A Minibinder Against the Bacterial Protein FlaR

The target was FlaR, a bacterial DNA topology modulation protein.

Target sequence: MRRIVVIGIPGAGKSTFARKLGDQLDLPVHHLDRYFWNPGWKASSREVFNERLQELLKTDRWIVDGNYRRTIPLRLEYADTAILLDVPRRTAMRRVFKRIVTYRDGGRPDMAENCPERWFDRDFISYIWRYHRDVHPEVLEYLAEFESTGRTVVRLNGDRAAESWLATISGDRSAG

The starting design, a helical minibinder of 77 residues: GPRTPADRRLARRLDRLEDRRNAASRAGAPPSEYMAILDEVLAAIEGNSGPVVEDFPARLAIMLREYPAGQAARRRQ

Co-folded model of the target and the binder:
């Protein structure tokens, strides 16, 4: 595993998982949210974002997390491994709510004054609320095609599955 | 209004969540009691339909936007 895509509903824990995996495999980790949702942020233009993403994907060692639906086929084109993290909708919503409220004040820009509405607007909440209906089936279709080419798909449902799988990776020092 | 019993229970849970948010005085991580009510609301709307469930994303977005900013007290110099 050298080129890894991490996909999942917002609130699934992709960033934490990707960092742990990157540490264990000695791979650089790229969080797509940092490309798009910086402090005081404006979204990069689609063209600039896609160019930066494609330059990254052409390298031979990376982990890219994020669930920008439109970029999934491009990321999968360059990947050797795809990891799907999933949690129940209410778990995802609860975590996203808690995260946004917790970090609104903790050294981040004031989201109420000069943050775009995406983190707490109606459309973002609806996106999370409808993710398993609207996005997840399409992701599964992409992953089925990806796996049919002989590439690795790992599906991890919940934190225990993710932690258990990471423990198996760290235990591989026993044999070559 | 004249909704199902499930709709009326859900509406009351949403009202309690909004009331608890309005009672919050200082922010940091949301209080565990607030998160427990949120968990109950989210569980209650699983598998349900109707006007209260359809309106839930809008109500939650408002509650999130209006949640008190606790860091304001720390940033006052």

The site on FlaR was mostly helical, with nonpolar side chains such as Met93, Phe97, Ile100, Val101, Phe120, Ile125 and Trp129 lying among numerous arginines. The binder met it with its second and third helices. All structures and outcomes described here were computed, and none was verified in the laboratory. Each mutant was made from the running best and compared with it, and substitutions were carried forward only where stated.

Glutamine in place of the binder's Asn48 was predicted to be tolerated. Neither amide made a lasting contact with FlaR from this loop position.

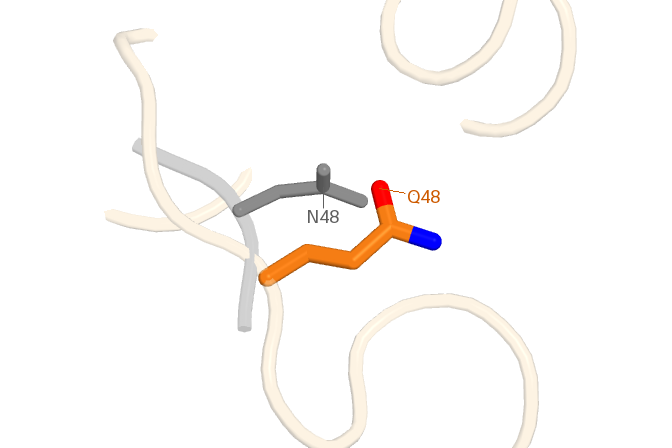
Glutamine (orange) in place of Asn48 (gray), with no target residue, blue in other close-ups, near enough to draw. Throughout, dashed lines are the polar contacts of just the one model drawn; the text goes by what most predictions agree on, which may be fewer bonds.

With glutamine in place of Leu42, computed binding went down. The leucine, in the second helix, had nestled against the target's Arg90, Met93, Arg94 and Trp129, whereas the mutant could not be placed reliably. A polar amide probably suited this greasy patch poorly.

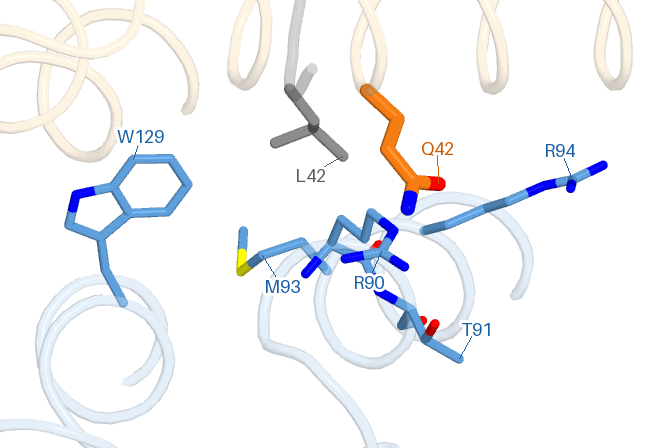
Glutamine in place of Leu42, beside target Arg90, Met93, Arg94 and Trp129.

Valine in place of Ala29 and methionine in place of Leu64 left predicted binding about level. The loop alanine had only grazed target Thr102, and valine found no partner. In the third helix, methionine kept the leucine's contacts with FlaR's Phe97 and Ile100, trading Phe120 and a backbone hydrogen bond to Arg104 for Val96 and Ile125. One nonpolar chain apparently stood in for another.

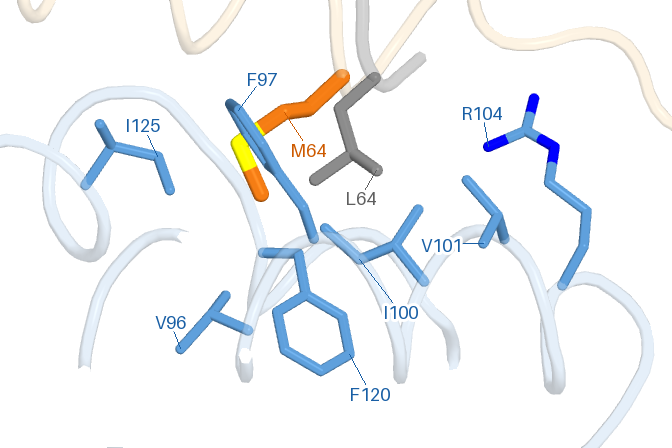
Methionine in place of Leu64, with target residues including Val96, Phe97, Ile100 and Ile125.

Lysine in place of Arg75 made no appreciable difference to the prediction. The arginine, late in the third helix, had brushed target Asp105 and Gly107, and lysine preserved the charge without holding any contact.

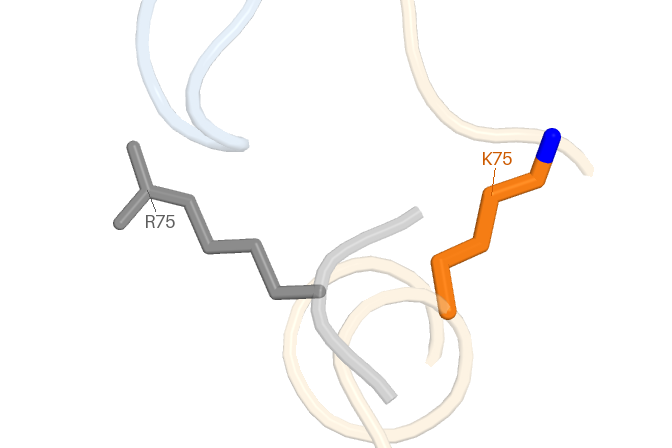
Lysine in place of Arg75, with the old binder overlaid on the new pose.

Lysine in place of Gln71 was also predicted to be neutral. This third-helix position gave up only a glancing contact with target Asp105.

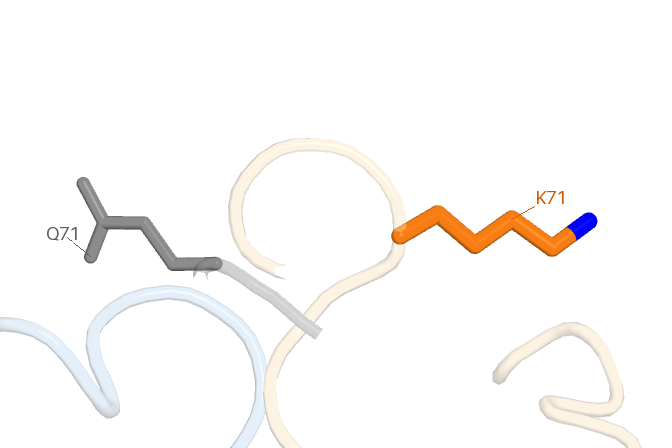
Lysine in place of Gln71, with the old binder overlaid on the new pose.

Aspartate in place of Ser49, together with leucine in place of Pro68, was predicted to be advantageous, and the mutant became the running best. Neither original residue had engaged FlaR steadily. The loop aspartate now formed a salt bridge with target Arg89, while the third-helix leucine lay against target Ile100 and Phe120. The binder shifted, its Met35 reaching FlaR's Val101 and its Tyr34 leaving Phe97. Charge pairing, added nonpolar burial or both could have been responsible.

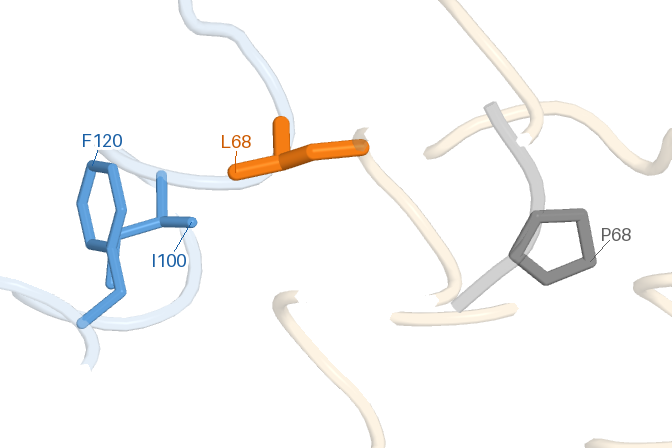
Leucine in place of Pro68, near target Ile100 and Phe120, with the old binder overlaid on the new pose.

A mutant with glutamine in place of Leu42 and phenylalanine in place of Tyr67 was far less likely to bind, by the model. No dependable pose emerged. Leu42 had rested on target Arg90, Met93 and Arg94, and Tyr67 had touched target Val101 and hydrogen-bonded to its backbone. Glutamine had already been unfavorable alone, so any cost of removing the tyrosine hydroxyl remained uncertain.

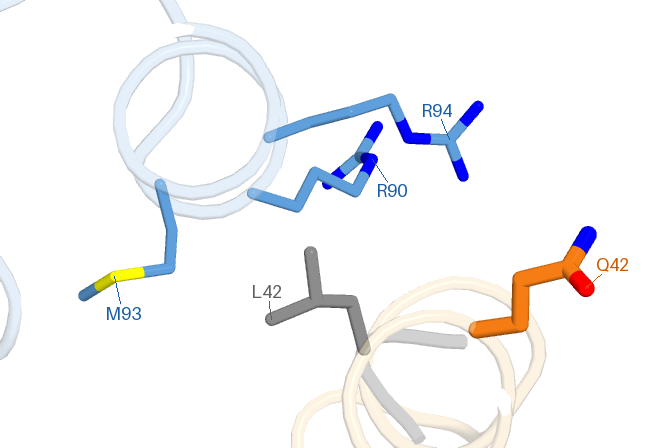
Glutamine in place of Leu42, beside target Arg90, Met93 and Arg94.

Glutamine in place of Pro31 and glycine in place of Ala61 were together predicted to diminish binding. The proline had contacted target Val101 and the alanine target Arg122, but the mutant's placement was uncertain. Lost packing or a third helix loosened by glycine could have explained the decline.

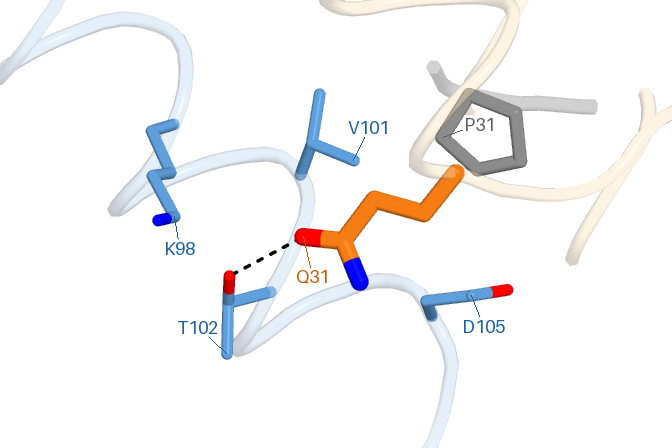
Glutamine in place of Pro31, near target Lys98, Val101, Thr102 and Asp105.

With leucine in place of Arg21, computed binding went up sharply, and the substitution was carried forward. Neither residue made steady contact with FlaR from the first helix. Elsewhere, binder Leu42 gained target Phe97, binder Asn48 gained a backbone hydrogen bond to target Arg89, and binder Leu60 lost target Met93. These changes did not readily explain so large an effect, which may have arisen within the binder's own fold.

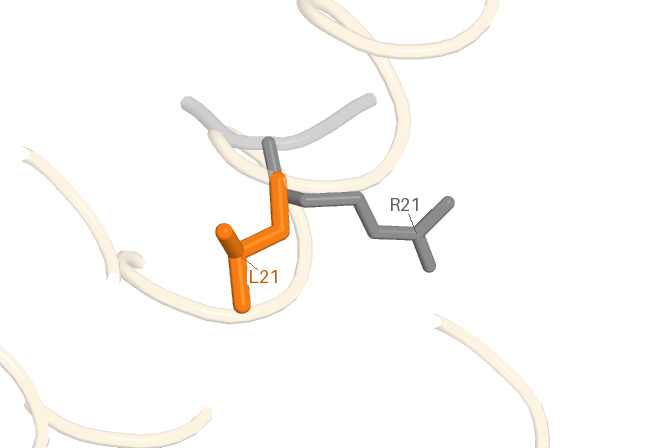
Leucine in place of Arg21, with no target residue close enough to draw.

Tryptophan in place of Ala43 was predicted to be tolerated. From the second helix, the large ring leaned on target Arg90, which alanine had scarcely reached, but the extra contact brought no evident benefit.

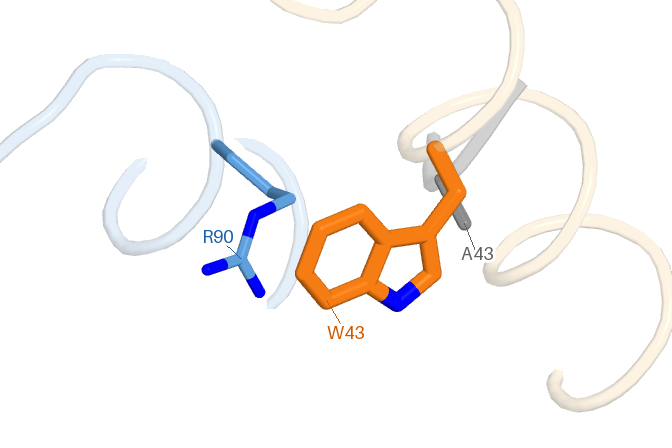
Tryptophan in place of Ala43, beside target Arg90.

Computed binding held steady with tyrosine in place of Arg65. This third-helix residue stayed against target Phe120, adding a hydrogen bond to its backbone and a contact with target Arg118. Either side chain seemed able to cover that loop of FlaR.

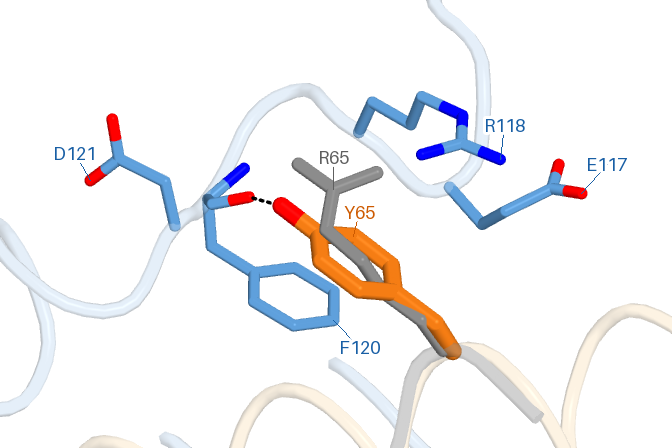
Tyrosine in place of Arg65, near target Glu117, Arg118, Phe120 and Asp121.

Phenylalanine in place of Leu42, with alanine in place of Val53, left the design about as likely to bind, by the model. The ring retained the leucine's contacts with target Met93, Arg94 and Phe97 and added Arg90, while alanine largely withdrew from target Trp129. Position 42 appeared to accept a larger nonpolar group, although opposing effects could have cancelled.

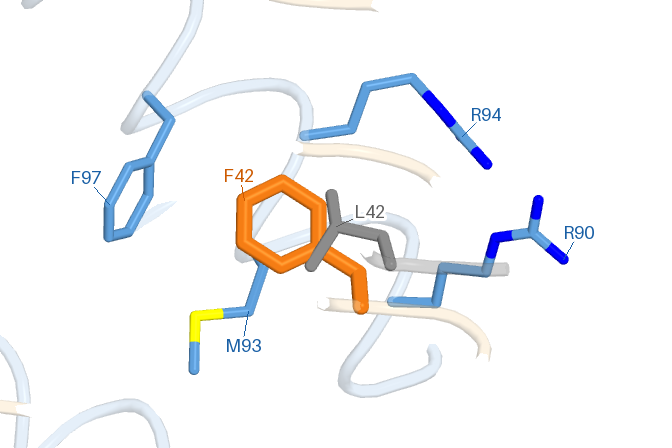
Phenylalanine in place of Leu42, among target Arg90, Met93, Arg94 and Phe97.

Glutamate in place of Leu42 was predicted to be severely damaging. It formed a salt bridge with target Arg89 and touched Arg90 and Trp129, but abandoned the leucine's partners Met93, Arg94 and Phe97. Binder Asn48 also lost its hydrogen bond to Arg89. Taken with the glutamine and phenylalanine mutants, this suggested that nonpolar packing mattered more here than complementary charge.

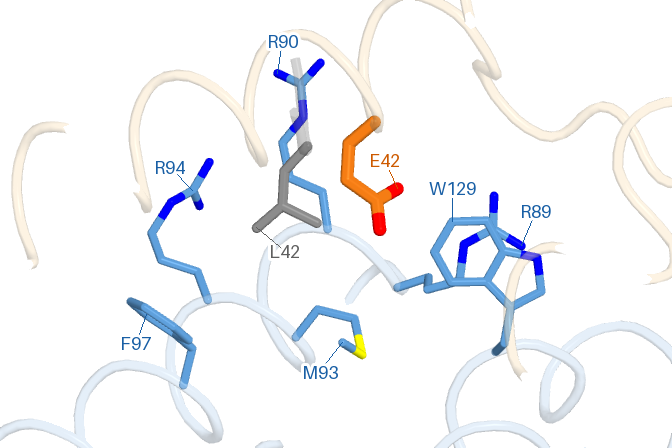
Glutamate in place of Leu42, with target residues including Arg89, Met93, Phe97 and Trp129.

Arginine in place of Leu64 sent computed binding down steeply. It still reached target Phe97 and Ile100, but lost Phe120 and brought a positive charge near target Arg108. Since methionine had also lost Phe120 in a tolerated mutant, repulsion and charge in a nonpolar setting were the likelier causes.

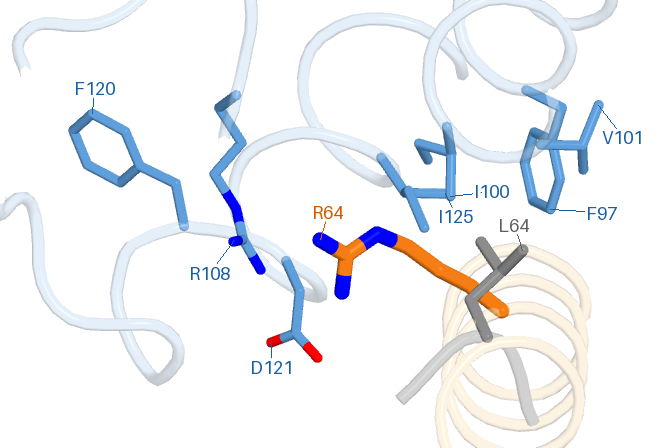
Arginine in place of Leu64, with target residues including Phe97, Ile100, Arg108 and Phe120.

Asparagine in place of Ile45 and methionine in place of Arg65 were predicted to be tolerated together. The second-helix asparagine maintained contact with target Trp129 and added a backbone hydrogen bond to Arg89. Methionine stayed on target Phe120 and extended to Arg118 and Asp121. Once again, added contacts did not improve the prediction.

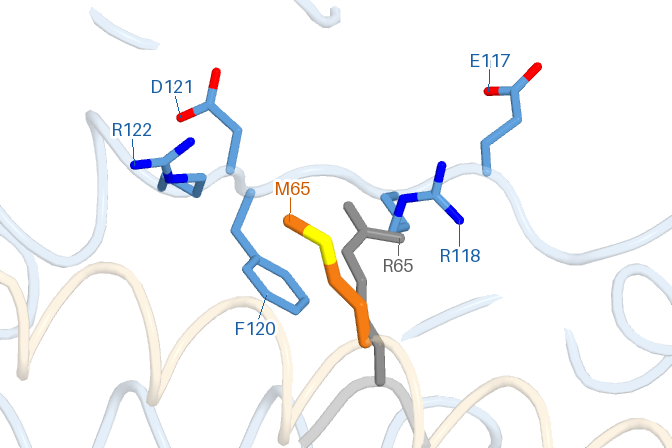
Methionine in place of Arg65, with target residues including Arg118, Phe120 and Asp121.

Alanine in place of Leu38 made the design less likely to bind, by the model. The leucine had reached from the second helix to target Phe97, and a methyl group was apparently too short to do so. The binder's neighboring Tyr34, Met35 and Asp39 also lost packing against target Val101, Lys98 and Arg94, respectively.

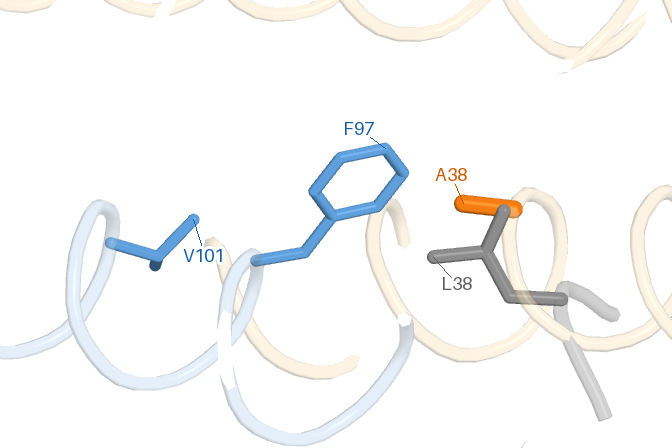
Alanine in place of Leu38, near target Phe97 and Val101.

Phenylalanine in place of Pro57 was predicted to boost binding, giving a new running best. The ring kept the proline's contacts with target Ile125, Ser126 and Trp129 and added Arg122. Nearby, binder Asp49 gained a salt bridge with target Arg133, binder Glu54 hydrogen-bonded to Ser126, and the backbone hydrogen bond of binder Asn48 moved from Arg89 to Trp129. Broader coverage by the ring, or relief of proline's constraint on the third helix, may have helped.

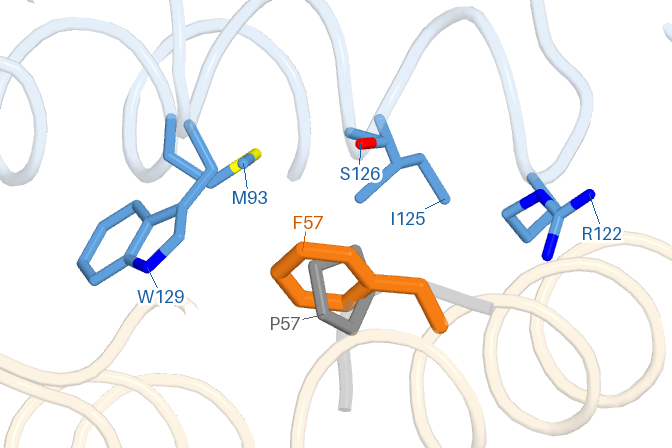
Phenylalanine in place of Pro57, among target Met93, Arg122, Ile125, Ser126 and Trp129.

With leucine in place of Tyr34 and asparagine in place of Gly47, computed binding was essentially unchanged. Leucine met target Val101 as tyrosine had, and the loop asparagine, like glycine, only skimmed target Arg89. Among other adjustments, binder Glu46 gained a salt bridge with target Arg90, while binder Leu68 lost target Phe120.

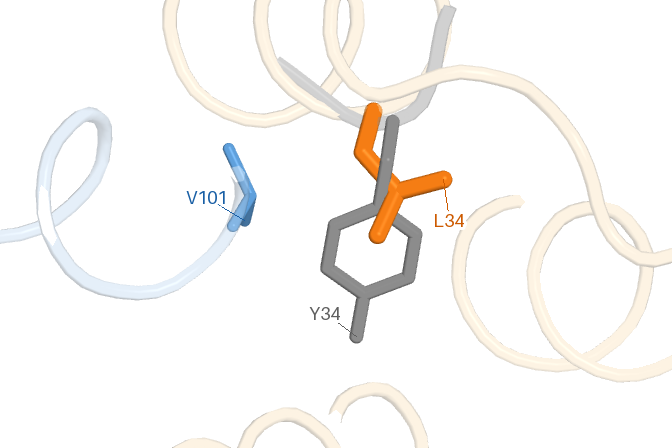
Leucine in place of Tyr34, beside target Val101.

The best design overall carried leucine in place of Arg21, aspartate in place of Ser49, phenylalanine in place of Pro57 and leucine in place of Pro68. By the model, it was far more likely to bind than the starting design, and its interface was predicted with confidence.

Final sequence: GPRTPADRRLARRLDRLEDRLNAASRAGAPPSEYMAILDEVLAAIEGNDGPVVEDFFARLAIMLREYLAGQAARRRQ

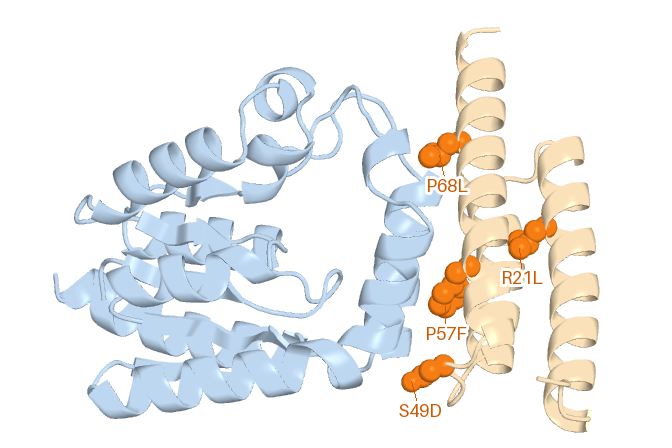
The final complex, with FlaR pale blue, the binder pale orange and the substituted side chains as orange spheres.

The predictions favored a binder with substantial nonpolar side chains at positions 38, 42 and 64, gathered around FlaR's Phe97, and an aromatic ring at 57 against the target's Ile125 and Trp129. They also favored the pair of leucine at 68, on target Ile100 and Phe120, and aspartate at 49, as well as leucine at 21, away from the interface. Acidic residues suited the flanking arginines, with binder Asp39 meeting target Arg94, Asp49 meeting Arg89 and Arg133, and Glu54 meeting Arg130. Binder positions 43, 65, 71 and 75 accepted the replacements tried. The changes to avoid, by the model, were a polar or acidic residue at 42, a positive charge at 64, a truncated side chain at 38, and glutamine at 31 combined with glycine at 61.